# Mutating a nanobody against a Pedobacter PD-(D/E)XK nuclease superfamily protein

Target sequence: MTADKLLNFFKLKAPQIVNASSTGAGWEIWLQTELILALREANQGYSGARELPYPSPLSKSRLDIGIGHNQEYYAIEMKVESAFKAKPFLSRILKDVTKIGYYSVQGSPVKLTKYVVGIAYGVAAKAQMKQYSVDNAGQVGYCEQNGLGILLILVP

Starting nanobody (VHH): QVQLQESGGGLVQPGGSLRLSCAASGFTSSILYMGWFRQAPGKEREFVAASDVYFGIANYADSVKGRFTISTDNAKNTVYLQMNSLNSGDTAVYYCAAGTGVSPSSIRSQPDLYWGQGTQVTVSS

In silico complex, binder last:
Amino acid sequence: MTADKLLNFFKLKAPQIVNASSTGAGWEIWLQTELILALREANQGYSGARELPYPSPLSKSRLDIGIGHNQEYYAIEMKVESAFKAKPFLSRILKDVTKIGYYSVQGSPVKLTKYVVGIAYGVAAKAQMKQYSVDNAGQVGYCEQNGLGILLILVP
Amino acid sequence: QVQLQESGGGLVQPGGSLRLSCAASGFTSSILYMGWFRQAPGKEREFVAASDVYFGIANYADSVKGRFTISTDNAKNTVYLQMNSLNSGDTAVYYCAAGTGVSPSSIRSQPDLYWGQGTQVTVSS
Repeated sequence: MTADKLLNFFKLKAPQIVNASSTGAGWEIWLQTELILALREANQGYSGARELPYPSPLSKSRLDIGIGHNQEYYAIEMKVESAFKAKPFLSRILKDVTKIGYYSVQGSPVKLTKYVVGIAYGVAAKAQMKQYSVDNAGQVGYCEQNGLGILLILVP
Repeated sequence: QVQLQESGGGLVQPGGSLRLSCAASGFTSSILYMGWFRQAPGKEREFVAASDVYFGIANYADSVKGRFTISTDNAKNTVYLQMNSLNSGDTAVYYCAAGTGVSPSSIRSQPDLYWGQGTQVTVSS
């Protein structure tokens, strides 16, 4: 799974994300499930699970999505904008960047790729996300689709 | 874009303590890590300690483990270094550093860090 494939999934889902966001709580979990189901339907040998445990020092935390494919592992944290949060949306994304930095997979040496995804529709949040991608070109991609801002961060 | 201002350096006797402070200003919302480096005369700048600003998980150079403690105050965009049991090997200019890169390991390797001007710590009998 490449960064471009992951970004394309969210771009294709943007109309459904806009519709789901108007229904209230629970749609972040729905979007995580949709990603896993889309990988299964592609019949490309992907496996996926939600809410995987972090190792120490963050053993009480859970990873949103873990994906396995051809001896490679992908860890994904996903954040969607909520109208009622006191903190700026970008800082909630950057907390996830810090969190996923502590994620690891037990066992033999495996290739682990880490992504953080932020999805926003507020003007201020989108402007901050766009500026962040300019400041971090090469590790951070940003696009807009159907009025959504989609930020994809590759965490080494 | 990010400015760092250190304080708290000075002269101290062996076995003594100092507390360094570093306040960040400018685009502080992009800071993921803050830390301390030091440079003794005739030596290269070396890593001392760093902490992430969200979870407060710290790492230390082996030479300071158990003697130094790093902490952060996100409300003030400030990092502290409590230095205990100081010895002559701790004499150096101490530099505050801030990282906006997306990996904790990048602060140890010193690419693309923001730097303070440094504060002198002198340990002498």

The site on this Pedobacter protein centred on a helix carrying L94, K95, T98, K99 and Y102. The nanobody's CDR2 lay along it through D52, Y54, F55 and I57, also reaching the target's loop residues P57 and L58. Binder L32 in CDR1 touched target L94, while binder V102 in CDR3 rested against target Q139 and I153.

All structures and binding outcomes here were computed, and none came from an assay. Each variant was built on the best design so far, called the reference, and compared with it. Numbering is sequential along each chain and follows no antibody scheme.

## D52N

The D52N mutation in CDR2 seemed to hurt predicted binding badly. The aspartate had packed against target T98 and Y102 and hydrogen-bonded to Y102, whereas the variant had no reliable pose. Asparagine is nearly the same size, so the loss probably reflected the missing charge or a weaker hydrogen-bond acceptor.

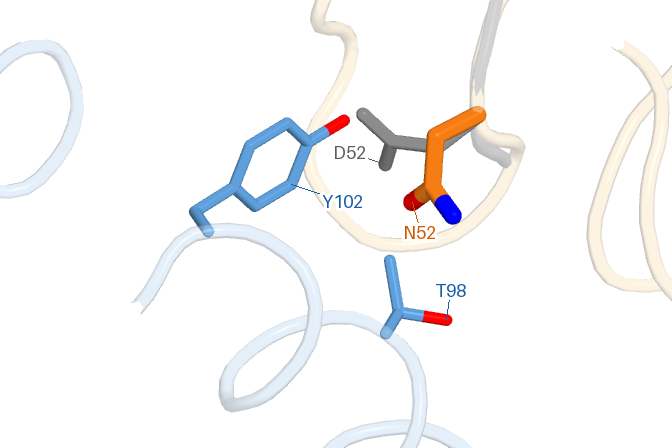
D52N laid onto the earlier pose near target T98 and Y102, with the old side chain gray, the new one orange and target residues blue. Here and below, any dashes link polar atoms that lie close in one sampled model; only those that persist from model to model count as bonds in the text.

## V102P

When V102P was introduced into CDR3, predicted binding improved. Proline kept valine's contacts with target Q139 and I153 and added N136. Over in CDR1, binder F27 gained packing against target L90, Q128 and Q131. Proline restricts the backbone, so it may have held CDR3 in a shape that suited this surface. V102P was carried forward.

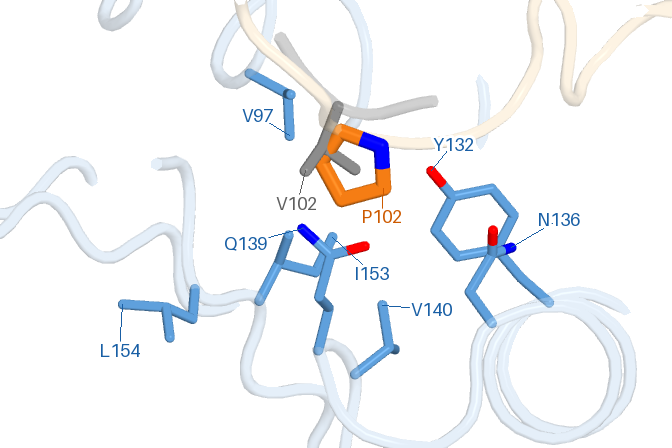
V102P among target residues including N136, Q139 and I153.

## Y54M

The CDR2 mutation Y54M was predicted to be strongly affinity-reducing. Tyrosine had lain against target S91, L94, K95 and T98 and hydrogen-bonded to the S91 backbone. Methionine kept the other contacts but lost S91 entirely. Binder F27 also lost its new packing, although binder I57 picked up target L58. A flexible, nonpolar chain apparently could not replace a ring bearing a hydrogen-bonding group.

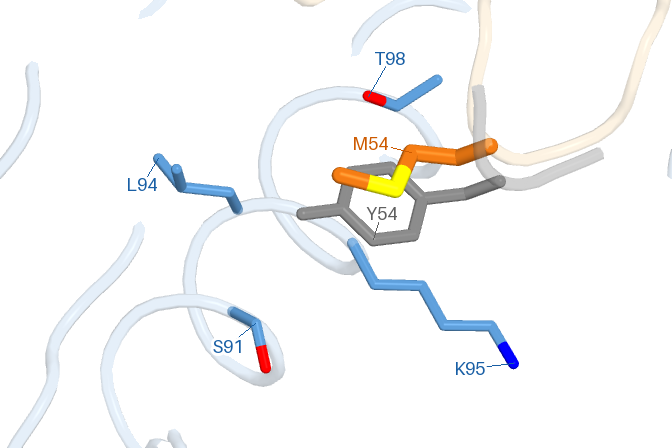
Y54M beside target S91, L94, K95 and T98.

## F55R

With F55R applied in CDR2, modelled binding was sharply reduced. Phenylalanine had sat among target L58, K95, T98 and K99, and the arginine variant could not be placed with confidence. Lysines offer nonpolar stems for a ring to lie on, but their positive tips would be expected to repel arginine.

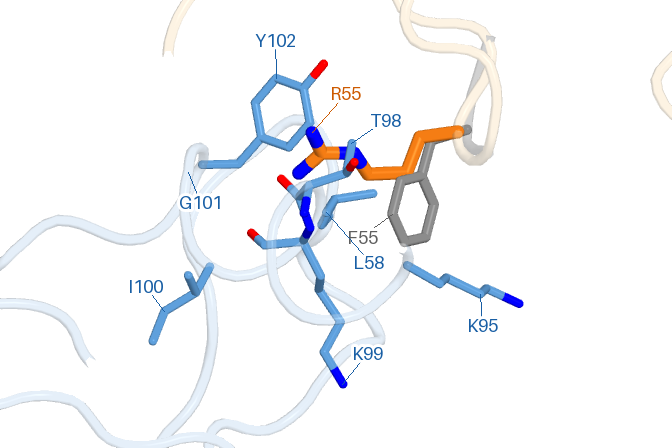
F55R laid onto the earlier pose, near target L58, K95, T98 and K99.

## D52Y

D52Y appeared to do severe damage to predicted binding. No dependable pose remained in place of the one where aspartate touched target T98 and hydrogen-bonded to Y102. The larger ring may have crowded the helix, though loss of the carboxylate would account for both this result and D52N.

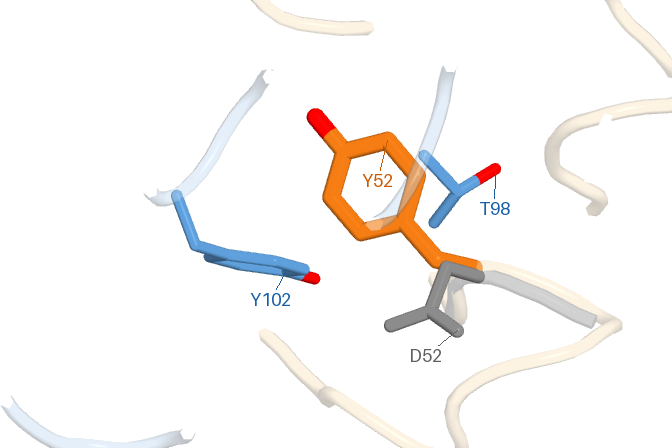
D52Y superimposed on the earlier pose beside target T98 and Y102.

## F27L, I57M, T100V and G101P

When F27L, I57M, T100V and G101P entered the reference together, predicted binding fell steeply. Binder F27 had packed against target L90, Q128 and Q131, and binder I57 against target P57 and Y102. In CDR3, the T100 backbone had hydrogen-bonded to target Y132, while G101 grazed target Y132 and N136. With every CDR altered and no trustworthy pose, no single mutation could be blamed.

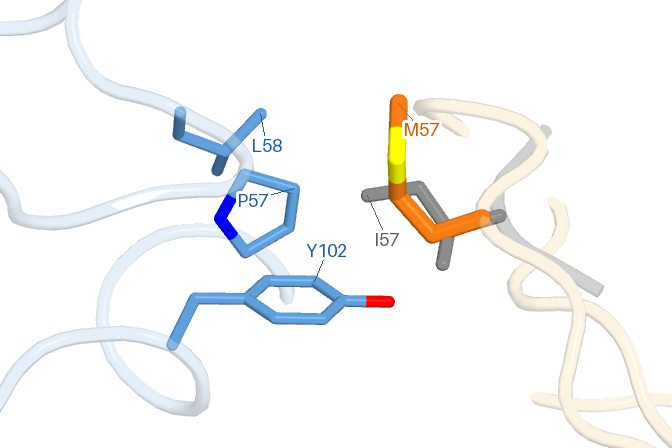
I57M with target P57, L58 and Y102.

## S30Y, Y54L, F55W and P104K

The combination of S30Y, Y54L, F55W and P104K was computed to be strongly affinity-reducing. Binder S30 in CDR1 had touched target Y132, and binder P104 in CDR3 had touched target P156. Leucine could not supply Y54's hydrogen bond to target S91, and tryptophan may have been too bulky for F55's place by the target lysines. The variant had no clear pose, and these effects could not be separated.

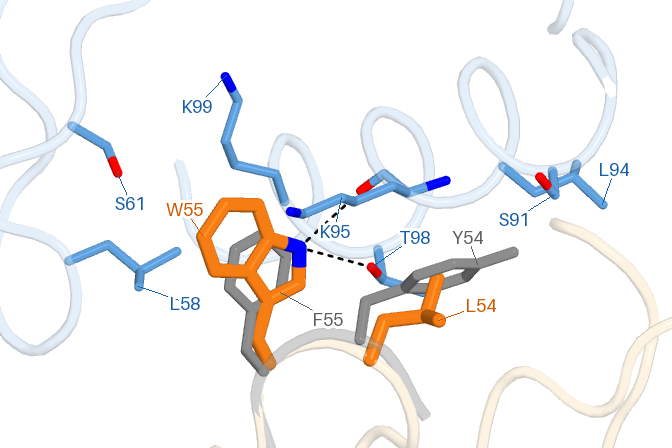
F55W and Y54L near target L58, S91, L94, K95, T98 and K99.

## F55M

With F55M applied, predicted binding was reduced, though less drastically than with arginine. Methionine still reached target L58 but gave up K95, T98 and K99. Hydrophobicity alone thus seemed insufficient, and the broad face of phenylalanine was probably what bridged the target's loop and helix.

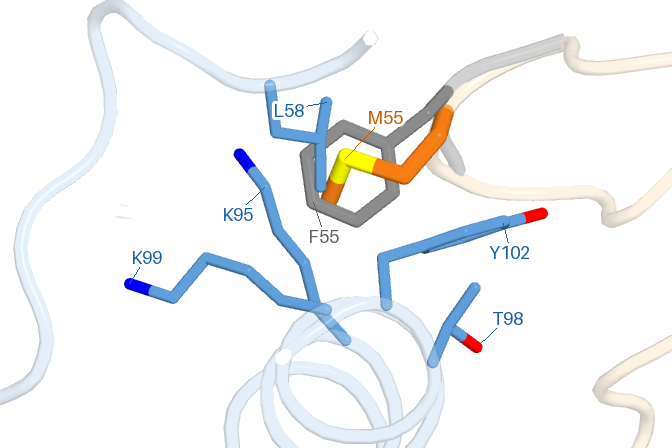
F55M beside target L58, K95, T98, K99 and Y102.

## S29I

The S29I mutation in CDR1 seemed to help predicted binding. Serine had contacted only target P88, whereas isoleucine covered P88, L90 and S91, plausibly burying more of this largely nonpolar patch. Elsewhere, binder I57 gained target L58, binder F27 lost target L90 and Q128, and binder L32 lost target V97. The reference now carried S29I and V102P.

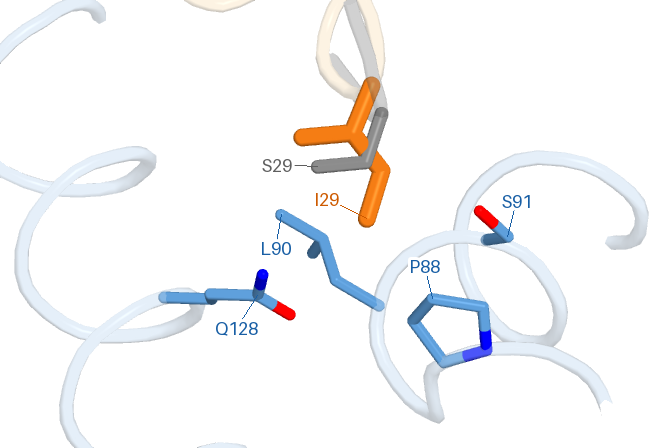
S29I with target P88, L90, S91 and Q128.

## P104R

When P104R was introduced into CDR3, predicted binding held about steady. Proline only brushed target P156 in this reference, and arginine packed against it more fully. The closer contact brought no evident benefit, so the binder kept P104.

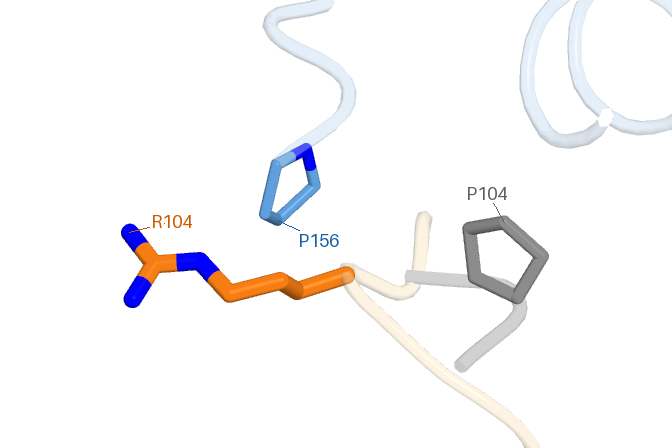
P104R near target P156, with the old binder laid onto the new pose.

## I29L, Y54S, F55E and S103L

Together, I29L, Y54S, F55E and S103L were predicted to lower affinity greatly. No convincing pose emerged. Serine removed the Y54 ring from target L94 and K95, and glutamate replaced the F55 ring by target L58, T98 and the lysines. Leucine changed the branching of binder I29 at target P88, L90 and S91, while binder S103 had only skimmed target P156. Losing both rings was a plausible cause, but it was not isolated.

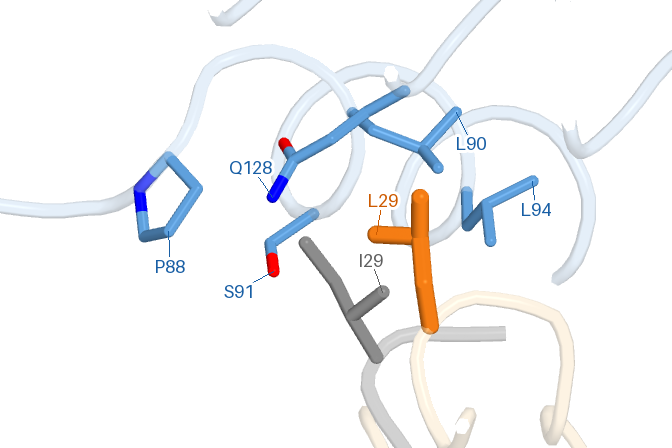
I29L laid onto the earlier pose, near target P88, L90 and S91.

## I29H

With I29H applied, modelled binding was much weaker. Histidine left isoleucine's patch at target P88, L90 and S91 for Q131, Y132 and D135, hydrogen-bonding to D135. Binder F27 lost target Q131 and binder S30 lost target Y132, although binder L32 regained target V97. The new hydrogen bond apparently did not make up for the disrupted CDR1 packing.

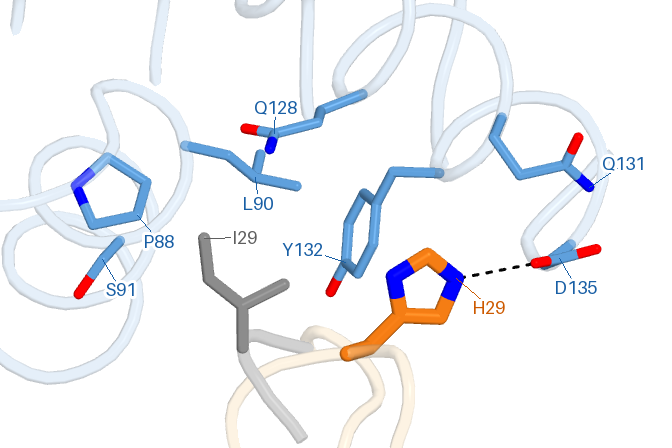
I29H with target P88, L90, S91, Q131, Y132 and D135.

## G101S

The binder's G101S mutation seemed to do essentially nothing to predicted binding. Like glycine, serine made only glancing contact with target Y132 and N136. There appeared to be room for a small side chain at this CDR3 position, but no reward, and the reference stayed unchanged.

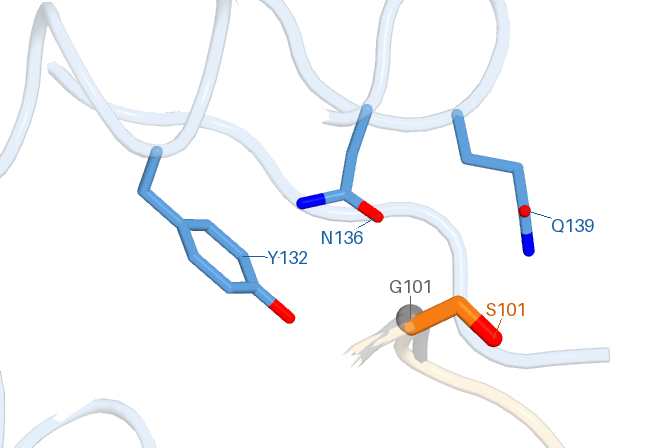
Binder G101S near target Y132, N136 and Q139.

## F55D

When F55D was introduced, predicted binding declined steeply. Phenylalanine's packing against target L58, K95, T98 and K99 gave way to an uncertain pose. An acid might look attractive beside lysines, but both charges had now fared badly here, suggesting that this spot mainly needed a broad nonpolar surface.

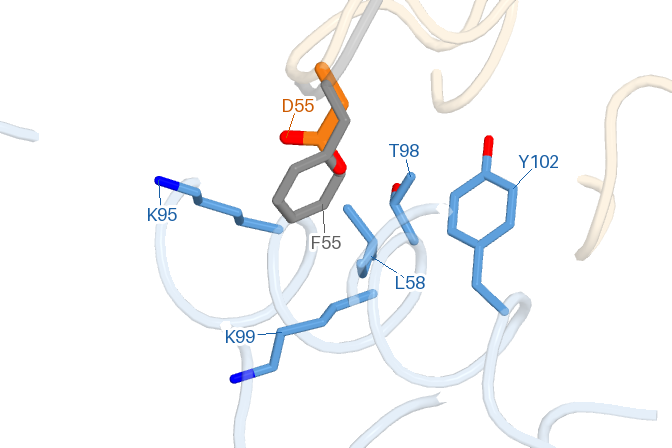
F55D superimposed on the earlier pose, near target L58, K95, T98 and K99.

## F27Y, Y54R, T100V and S103G

The variant with F27Y, Y54R, T100V and S103G came out as strongly affinity-reducing in the prediction. It could not be positioned reliably. In the reference, binder F27 touched target Q131, the binder's T100 backbone bonded to target Y132, and binder S103 grazed target P156. Replacing Y54 with arginine would put a positive charge near target K95, which may have contributed, though the other mutations could not be excluded.

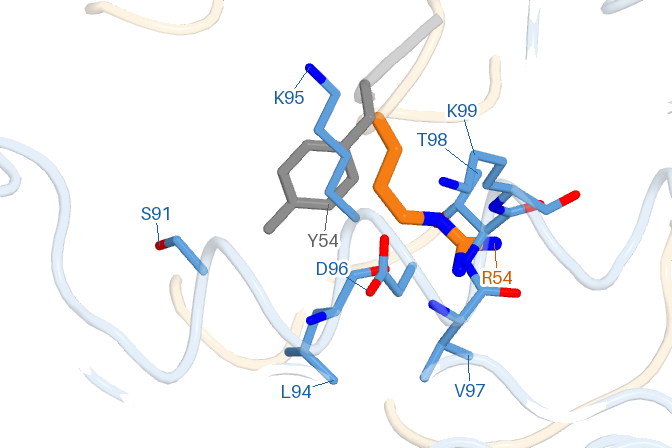
Y54R laid onto the earlier pose, near target S91, L94, K95 and T98.

## F27M, Y54H, G101R and S103G

With F27M, Y54H, G101R and S103G applied, predicted binding was enhanced. Binder H54 kept a ring against target L94 and K95, trading tyrosine's bond to the S91 backbone for packing and a hydrogen bond at T98. Binder R101 reached much farther than glycine, hydrogen-bonding to target N136 and the D135 backbone. Binder M27 lost target Q131 and had no stable contact, while binder G103 lightly touched target V97, Q139 and V155 as well as P156.

Elsewhere, the binder's P102 backbone gained a hydrogen bond to target Q139, and binder S105 settled against target G101. Binder S30 and T100 lost their respective packing and hydrogen bond with target Y132, and binder I57 lost target L58. The new polar contacts may have outweighed these losses, but no mutation could be credited alone. All four were carried forward.

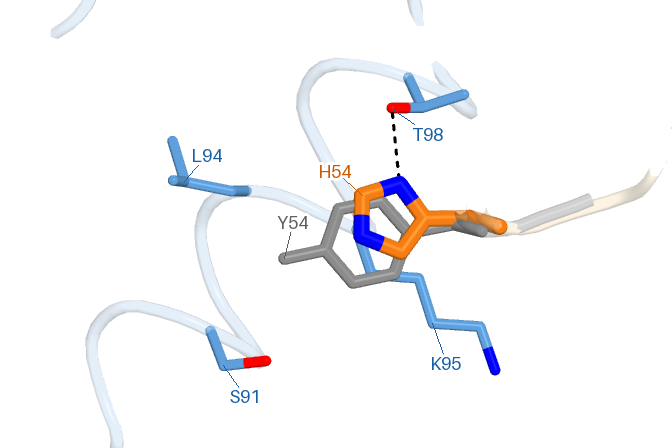
Y54H beside target S91, L94, K95 and T98.

## H54L

H54L seemed to hurt predicted binding greatly. Leucine still touched target K95 and T98 but lost L94 and the hydrogen bond to T98. Binder I29 also lost target L90, binder F55 lost target K95, and binder R101 lost its bond to target N136, although binder P102 gained target V97 and V155. As with methionine, a purely nonpolar chain here appeared to unsettle contacts beyond CDR2, so H54 stayed.

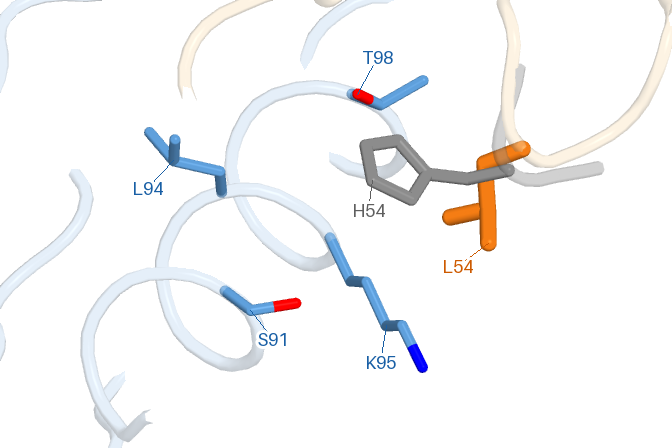
H54L beside target S91, L94, K95 and T98.

## The final design

The best design carried F27M, S29I, Y54H, G101R, V102P and S103G. It was predicted to bind far better than the starting nanobody, and its interface was modelled with confidence.

Final sequence: QVQLQESGGGLVQPGGSLRLSCAASGMTISILYMGWFRQAPGKEREFVAASDVHFGIANYADSVKGRFTISTDNAKNTVYLQMNSLNSGDTAVYYCAAGTRPGPSSIRSQPDLYWGQGTQVTVSS

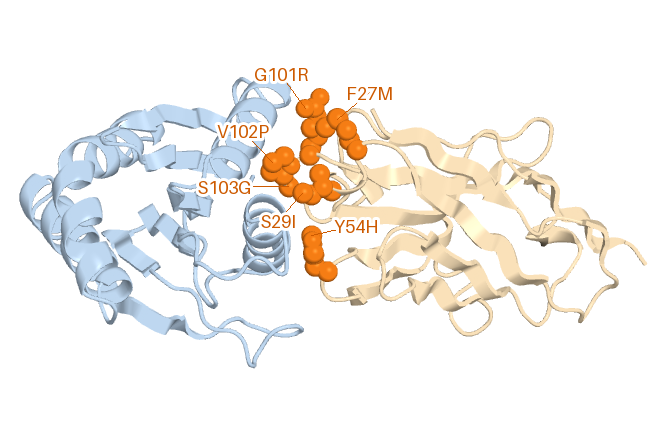
The whole final complex, with the target pale blue, the binder pale orange and side chains that differ from the start as orange spheres.

## What this target wants from a binder

The predictions favored a CDR2 closely matched to the target helix. That meant aspartate at binder position 52 to hydrogen-bond with target Y102, and a ring capable of hydrogen bonding, histidine or tyrosine, at 54. Phenylalanine at 55 spanned target L58, K95, T98 and K99. Binder I57 covered target P57 and Y102, though it was never mutated alone.

In the other loops, the predictions favored isoleucine at binder position 29 against target P88, L90 and S91, and proline at 102 against target Q139 and I153. A long hydrogen-bond donor, arginine, at binder position 101 reached target D135 and N136, with the caveat that it arrived alongside other mutations.

The choices to avoid in the binder, by these predictions, were asparagine or tyrosine at 52, methionine or leucine at 54, a charge or loss of the ring at 55, and histidine at 29.